Target, molybdopterin-guanine dinucleotide biosynthesis protein B from Alphaproteobacteria (possibly one domain of it): MPLEDTKPQDTSSEQVKRQKVKRPHTNIFGITGTSGSGKTTLMTKLLPELKARGLSVSTVKLSHHDIYLDQPGKDSHNHRMAGAKEVMLASRSRWTLFHEHEPGGKSPDILTLTAQMKPVDLILVEGRRACPLGKLEVHRPGVSQELFCKEDSSIVAVASDGPIAGLGVPLIDLNDIAAIADFVIQRMGQAA

Starting binder, a 64-residue minibinder: MTPEERERLLEALREQTRRNLRDYLAHATDDDHVDVEAKDGTDADFEATVDRYARVPFLAAAGR

Computed backbone of the complex, before any changes:
Amino acid sequence: MPLEDTKPQDTSSEQVKRQKVKRPHTNIFGITGTSGSGKTTLMTKLLPELKARGLSVSTVKLSHHDIYLDQPGKDSHNHRMAGAKEVMLASRSRWTLFHEHEPGGKSPDILTLTAQMKPVDLILVEGRRACPLGKLEVHRPGVSQELFCKEDSSIVAVASDGPIAGLGVPLIDLNDIAAIADFVIQRMGQAA
Amino acid sequence: MTPEERERLLEALREQTRRNLRDYLAHATDDDHVDVEAKDGTDADFEATVDRYARVPFLAAAGR
């Protein structure tokens, strides 16, 4: 086991790690909705808006099917096929970590997944139901098949391109990216 | 804030987190691939998961 990653032993930041740190620096917020609702379109517009406001933002995309991003015939794929538990593919510009879950094991929850990522101001989680944390539902009347917010108490707002009656949460114009960013940033400032 | 007020806020946060987690687990399907440990675990596993998520203060509270 690589001990440097799992224990606060001889790190140079020992003093900081000894304190009971209240951790306000990385927020996690979900973008949820049915397939075809416009989640990915919102993500691609919201990310540059948040960056322009000075936030560092990373994402998690939750997929319901296995997608292998390594390429057959390449060294990293050959390492995985030979049984490597993880494969680090690195170049001058970037690195990618390929991690395989144990066969038959459970997928890690969102807190376990985000713990693998470098700290940023905000992690956006895109998924059909995303995670059990605060989230914004994308819903487009006439396209979206379901509206989750009435049965999911973690949905704190709905972004829609049309009116929706009877909501118990704020409704934000899906096309008003600035208003959506305002909402997300305001919630980041409401640390419990 | 008094210690009593802080305790009430922490308990309210736990209760909101528990409600959020319960709603999520009740509706998670095969299309939701991130598995929360409490789904197939014991009551103690569920409460430990509530504790973990309650430590994410902005999002666990899901304040409205």

The site on the target was a mixed surface. Pro132, Leu133 and Leu111 offered greasy contacts, Asp109, Glu151 and Asp152 carried negative charge, and Arg129 and Arg187 carried positive charge. Asn27, His25 and His64 lay toward the edges, and Ser153 and Ser154 formed a small polar patch. The binder met this surface mostly with helix 1 and helix 3, helped by the loop after helix 1. In the starting model, Tyr24 and Tyr53 covered much of the greasy area, Asp23 hydrogen-bonded to Ser153, and Arg52 formed a salt bridge with Asp109.

Every structure and every verdict on binding below is a computed prediction, scored from a modelled interface, and nothing was measured. Each variant was compared with the working design, meaning the best one so far.

## Asn20 to Tyr, His33 to Leu, Tyr53 to Met

This variant made three edits to the starting binder. Asn20, on helix 1, hydrogen-bonded to the target's Ser153 and sat against Ser154. His33, in the loop, rested on Leu62. Tyr53, on helix 3, hydrogen-bonded to Asp109 and covered Ile110, Leu111, Pro132 and Leu133.

By the score, the variant was far inferior, so the starting binder remained the working design. The model gave no trustworthy placement for the new side chains. Met53 could not have kept a side-chain hydrogen bond to Asp109, which may have contributed, but the three edits were never separated.

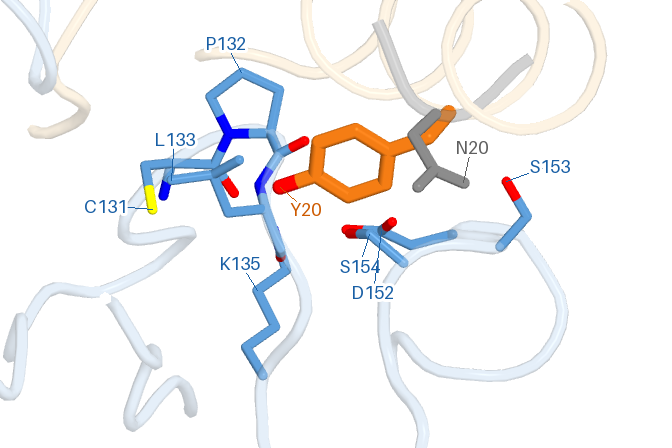
Binder edit Asn20 to Tyr, old side chain gray and new one orange, laid onto the earlier design's pose beside target residues in blue, including Pro132, Leu133, Ser153 and Ser154. Here and below, any dashes link polar atoms that lie close in one sampled model; the discussion ignores those that don't recur across predictions.

## Asp23 to Arg

Asp23 faced the target from helix 1. It hydrogen-bonded to Ser153, through both that residue's backbone and its side chain, but it also sat close to Asp152, another negative charge.

Swapping in a positive charge might look attractive there. Even so, the modelled interface deteriorated, and the edit was dropped. Arg23 had no reliable placement, so its contacts can't be described. The likeliest cost was the loss of Asp23's hydrogen bonds to Ser153.

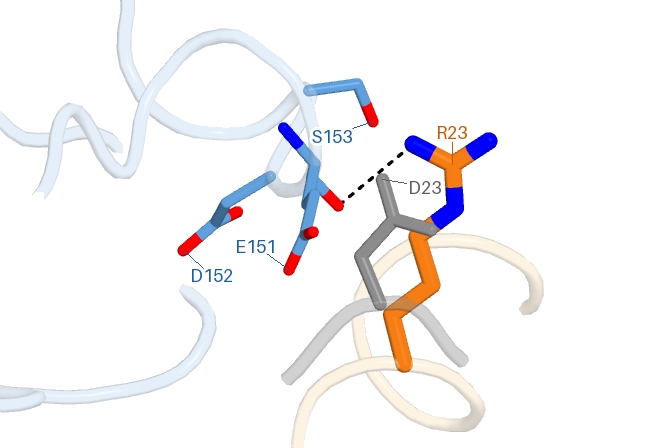
Binder edit Asp23 to Arg, with target residues Glu151, Asp152 and Ser153.

## Arg6 to His

Arg6 sat near the start of helix 1 and had no lasting contact with the target.

Predicted binding was essentially unchanged, and the working design stayed as it was. His6 made no steady contact either, which fits a position outside the interface. Elsewhere in the model, Tyr53 lost its hydrogen bond to Asp109 and its packing there, while Asp23 came up against Glu151.

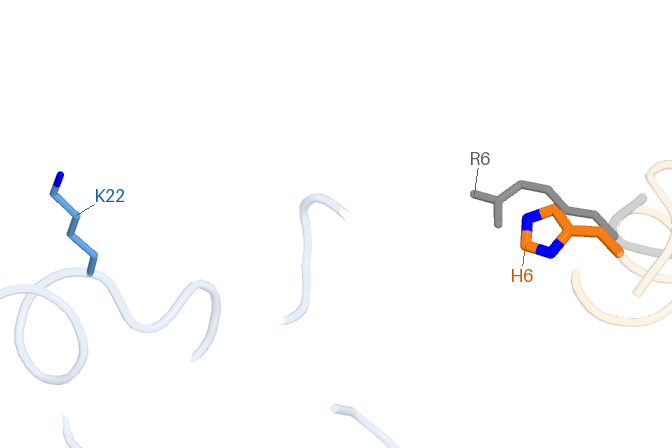
Binder edit Arg6 to His, with target residue Lys22.

## Asn20 to Phe

Here position 20 was edited alone. As before, Asn20 hydrogen-bonded to Ser153 and touched Ser154.

This edit was predicted to improve binding, and Phe20 was carried forward. The ring lay against Leu133, Ser153 and Ser154, trading a polar contact for a greasy one. The added contact with Leu133 is a plausible reason for the gain. The binder also shifted on the target: Leu9 reached Ala191, Val56 moved from Leu111 to Asn27, and Tyr53 lost its hydrogen bond to Asp109.

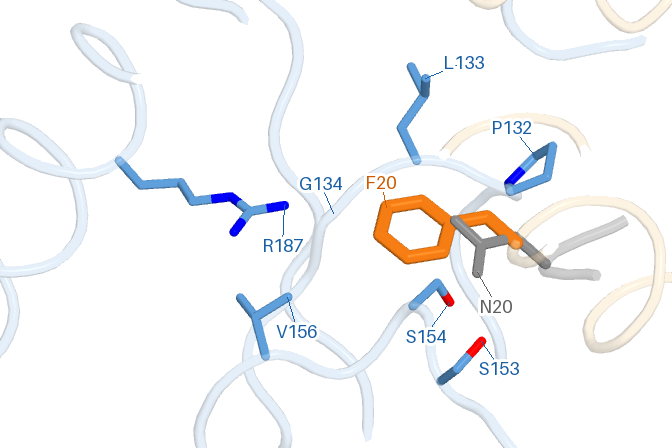
Binder edit Asn20 to Phe, with target residues including Leu133, Gly134, Ser153 and Ser154.

## Tyr24 to Ser

Tyr24, on the same helix as Phe20, spread its ring over Arg129, Cys131 and Pro132.

With Ser24 the variant was inferior by the score, and Tyr24 was kept. The small side chain did find polar partners, hydrogen-bonding to the backbone of Cys131 and to Asp152 while touching Ala130. It no longer covered Arg129, Cys131 or Pro132, and that lost aromatic surface probably outweighed the new hydrogen bonds.

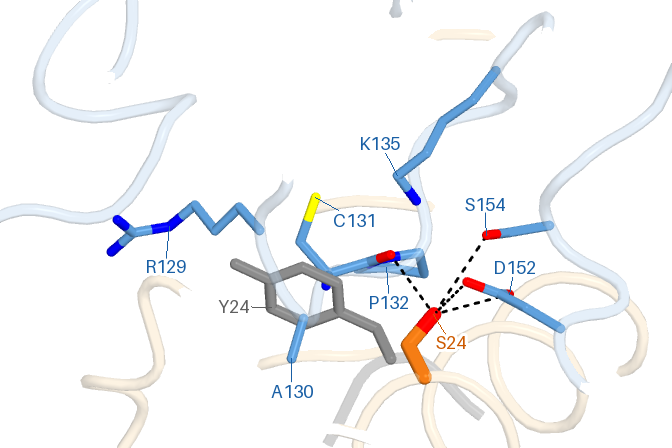
Binder edit Tyr24 to Ser, with target residues including Arg129, Cys131, Pro132 and Asp152.

## Arg19 to Ile, Tyr24 to Leu, Arg64 to Ala

Tyr24 was edited again, this time with two others. Arg19, on helix 1, only grazed Ser153, and Arg64, at the binder's last position, had no steady contact. Tyr24 still covered Arg129, Cys131 and Pro132.

The modelled interface deteriorated badly, and none of the edits was kept. No side chain was placed reliably. Leu24 is greasy but lacks an aromatic ring, which may have mattered, though the blame can't be divided among the three edits.

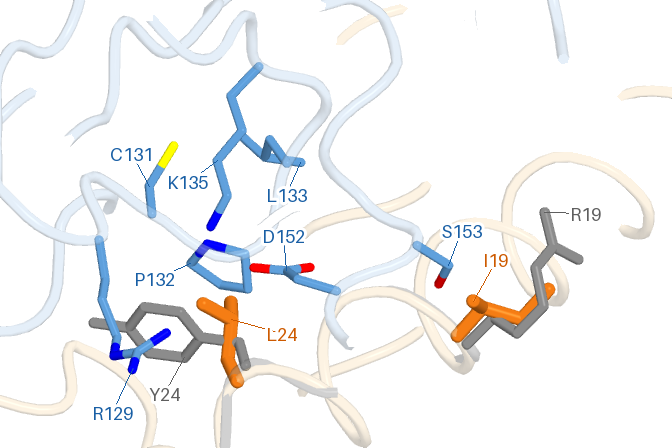
Binder edits Tyr24 to Leu and Arg19 to Ile, laid onto the earlier design's pose, with target residues including Arg129, Cys131, Pro132 and Ser153.

## Asp35 to Pro

Asp35, in a loop of the binder, sat against the target's Asp109, so two negative charges lay close together.

The variant was superior by the score, and Pro35 joined Phe20 in the working design. Pro35 still rested on Asp109, now without a charge of its own, and Tyr53 regained its hydrogen bond to the same residue. Relief of the repulsion between the two acids is the likely reason.

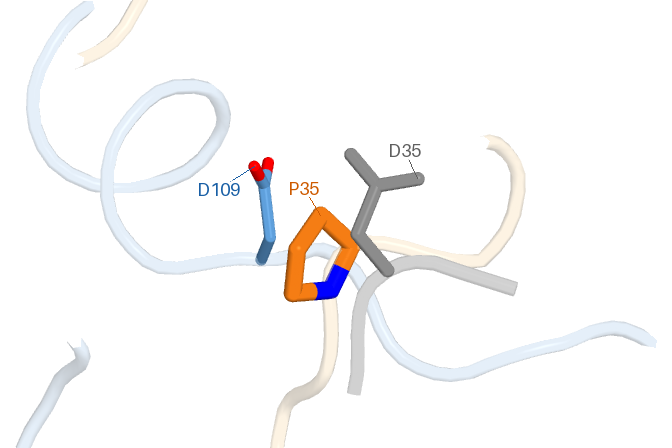
Binder edit Asp35 to Pro, with target residue Asp109.

## Ala28 to Val, Ala60 to Glu, Arg64 to Lys

Ala28, just past helix 1, made slight contact with Arg129. Ala60, on helix 3, sat against Asn27, and Arg64 brushed Gly189.

Together these edits were predicted to impair binding severely, and the working design stood. The new side chains had no dependable placement. Glu60 put a larger, charged group where a small one had fitted against Asn27, which is one possible cause among three edits.

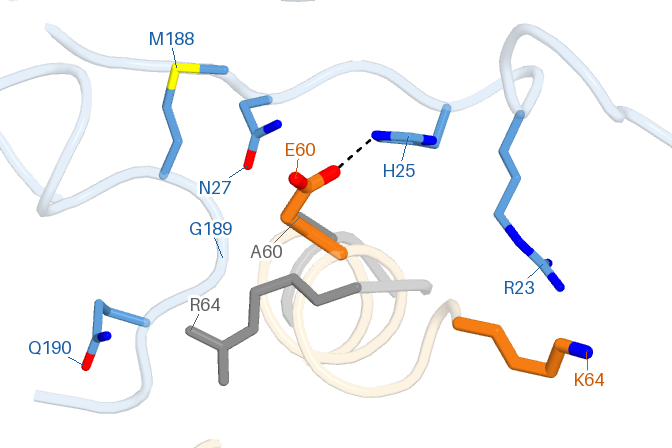
Binder edits Ala60 to Glu and Arg64 to Lys, with target residues including His25, Asn27, Gly189 and Gln190.

## Pro35 to Ser

This variant returned to position 35, where Pro35 was resting on Asp109.

The score fell a long way, and Pro35 was retained. Ser35 made only marginal contact with Asp109, and the binder's pose shifted. Since Ser is uncharged too, removing the negative charge can't be the whole story at this position. The packing surface of Pro probably counted as well.

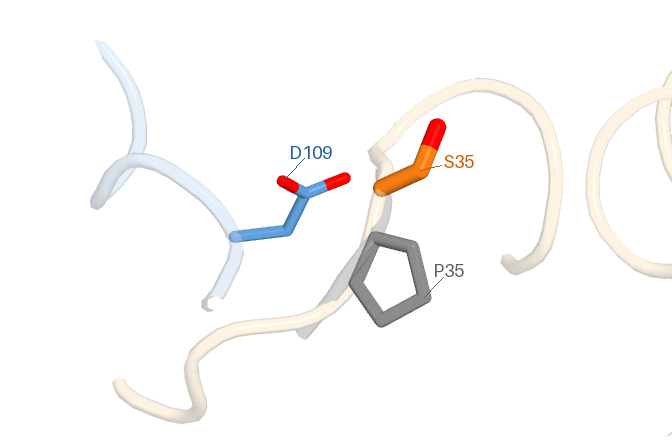
Binder edit Pro35 to Ser, with target residue Asp109.

## Tyr24 to Leu, Val56 to Leu, Ala60 to Asn

Tyr24 covered Arg129, Cys131 and Pro132. On helix 3, Val56 lay against Asn27 and Ile28, and Ala60 also met Asn27.

This combination left the modelled interface far inferior, so it was set aside. None of the three new side chains was placed with confidence. Both Val56 and Ala60 were exchanged for bulkier residues beside Asn27, so crowding is possible, but the contacts don't settle it.

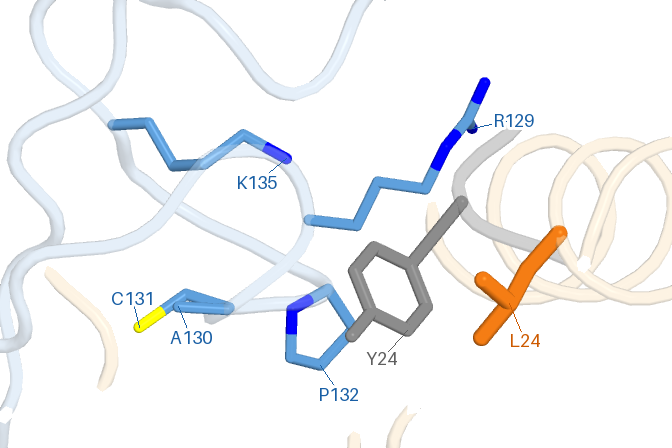
Binder edit Tyr24 to Leu, with target residues including Arg129, Cys131 and Pro132.

## Gly63 to Ala

Gly63, near the end of helix 3, made only faint contact with His25.

The predicted binding held level, and the edit wasn't adopted. Ala63 did rest more firmly on His25, but one added methyl group is a small change, which may be why the score hardly responded.

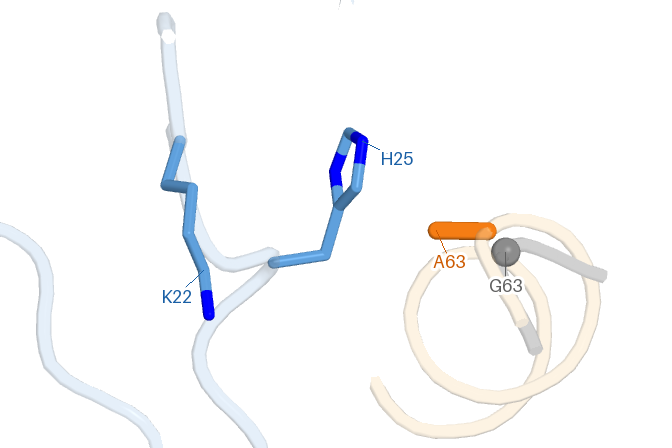
Binder edit Gly63 to Ala, with target residues Lys22 and His25.

## Asp31 to Glu

Asp31, in the loop after helix 1, rested against His64.

Again the score showed no meaningful difference, and Asp31 stayed. Glu31 kept the negative charge and the same contact with His64, which probably explains the even result.

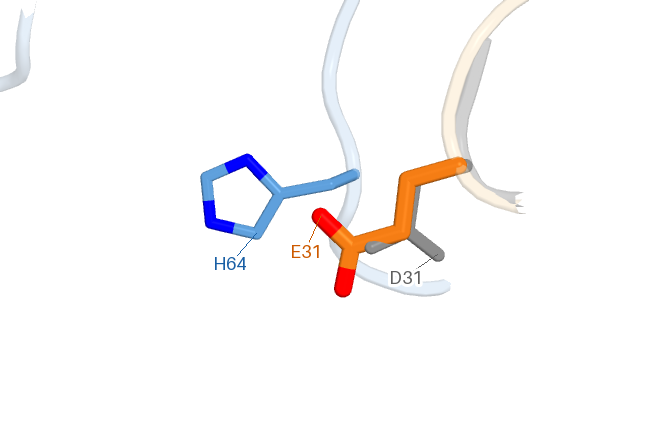
Binder edit Asp31 to Glu, with target residue His64.

## Tyr53 to Trp

Tyr53 hydrogen-bonded to Asp109 and covered Ile110, Leu111, Pro132 and Leu133. This edit exchanged one aromatic residue for a larger one.

The predicted interface was far worse, and Tyr53 was kept. Trp53 still met Leu111, Pro132 and Leu133, and it touched Asp109, but it lost the hydrogen bond there and the contact with Ile110. The missing hydrogen bond is not a sufficient explanation, because the Phe20 variant improved without it. The extra bulk of Trp may have fitted poorly.

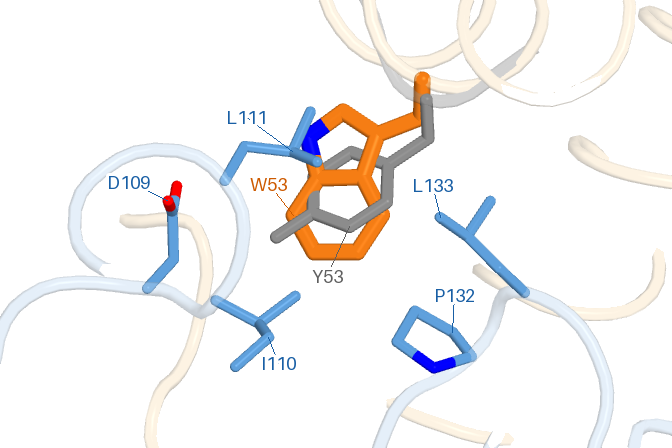
Binder edit Tyr53 to Trp, with target residues Asp109, Ile110, Leu111, Pro132 and Leu133.

## Asp32 to Glu, Tyr53 to Arg, Leu59 to Ile

Asp32, in the loop, skimmed Arg129. Tyr53 held its place over Asp109 and the greasy patch, and Leu59, on helix 3, lay against His25.

Binding was predicted to be strongly impaired, and all three edits were discarded. The model offered no reliable new contacts. Arg53 replaced an aromatic ring with a charged chain over a largely greasy patch, a plausible but unisolated cause.

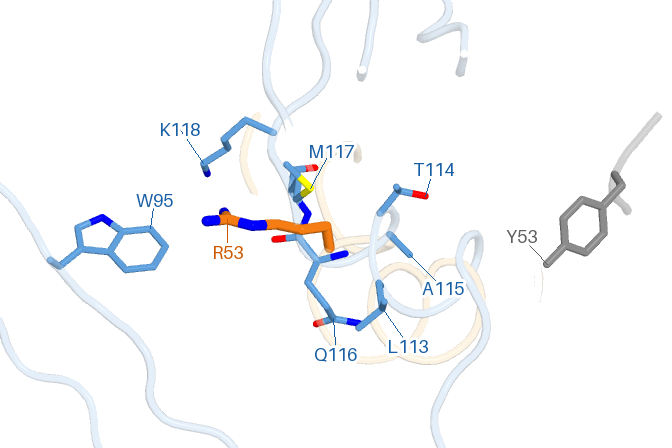
Binder edit Tyr53 to Arg, laid onto the earlier design's pose, with target residues including Trp95, Leu113 and Met117.

## Gln16 to Glu, His33 to Pro, Gly63 to Ala

Gln16, on helix 1, touched Ala192. His33 rested on Leu62 and Ser107, and Gly63 made its faint contact with His25.

By the score this variant was superior, and all three edits entered the working design. Glu16 formed a salt bridge with Arg187, Pro33 sat against Leu62 and Asp109, and Ala63 rested on His25. Phe20 also reached Gly134. Ala63 had made no difference alone, so the gain more likely came from Glu16, Pro33 or the combination. The new pairing of opposite charges is one reasonable source.

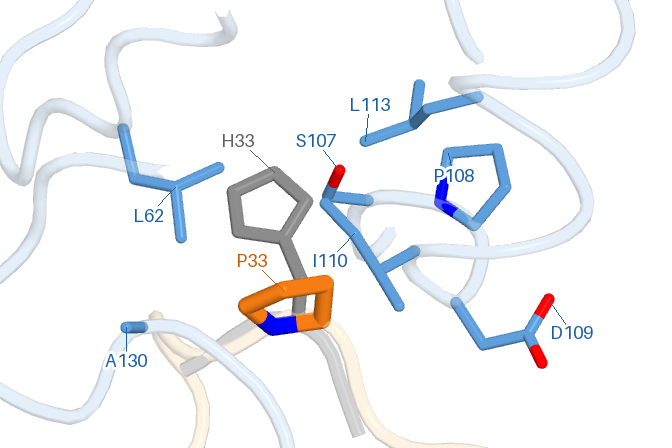
Binder edit His33 to Pro, with target residues including Leu62, Ser107 and Asp109.

## His27 to Arg, Val36 to Gln, Asp51 to Arg

His27, on helix 1, lay against Arg129 and Glu151. Val36, on helix 2, and Asp51, on helix 3, had no steady contact with the target.

The modelled interface deteriorated sharply, and the edits were rejected. Arg27 formed a salt bridge with Glu151 and Gln36 met Lys106, while Arg51 touched nothing consistently. The pose moved, however, and Arg52 lost Leu111 while Val56 and Ala60 lost Asn27. Those lost contacts may explain the drop, though no single edit can be blamed.

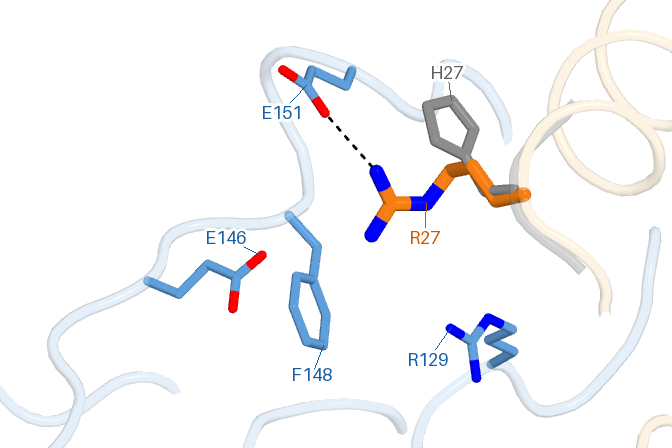
Binder edit His27 to Arg, with target residues including Arg129 and Glu151.

## The final design and what the site favors

The best design overall carried Glu16, Phe20, Pro33, Pro35 and Ala63, and its predicted interface was far superior to the starting binder's: MTPEERERLLEALREETRRFLRDYLAHATDDDPVPVEAKDGTDADFEATVDRYARVPFLAAAAR

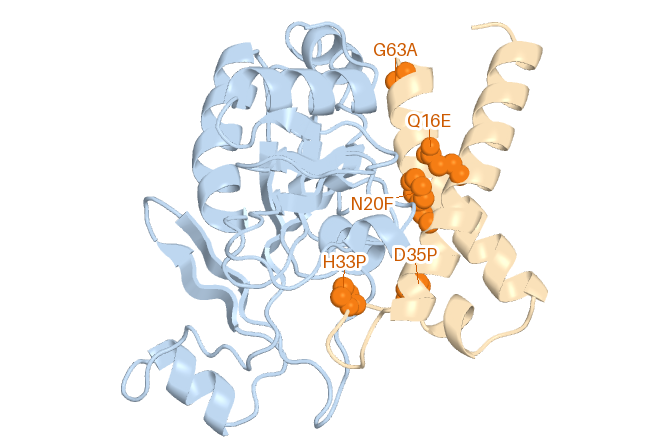
The whole final complex, with the target in pale blue, the binder in pale orange, and the side chains that differ from the start as orange spheres.

The predictions favor a binder that covers Pro132 and Leu133 with aromatic rings and places charges only where they have partners. Position 20 favored Phe over Asn. Position 24 favored Tyr: Ser was worse alone, and Leu appeared only in losing combinations. Position 53 also favored Tyr, since Trp alone was much worse, while Met and Arg failed only alongside other edits.

Near Asp109, the predictions favor a compact, uncharged Pro at position 35, better than either Asp or Ser. Arg52 complemented that same acid with a salt bridge and was never varied. Asp23 is worth keeping for its hydrogen bonds to Ser153, despite its acidic neighbor Asp152. Glu16 opposite Arg187 and Pro33 beside Leu62 look promising, but they were tested only together.

Along helix 3, small or modest greasy residues at positions 56 and 60 suited the surface around Asn27. Larger or polar replacements there appeared only in failed combinations, so that warning is tentative. Positions 6, 31 and 63 tolerated the single edits tried. The main things to avoid are stripping aromatic surface from positions 24 and 53, placing an acid against Asp109, and trusting a new hydrogen bond or salt bridge to make up for lost packing.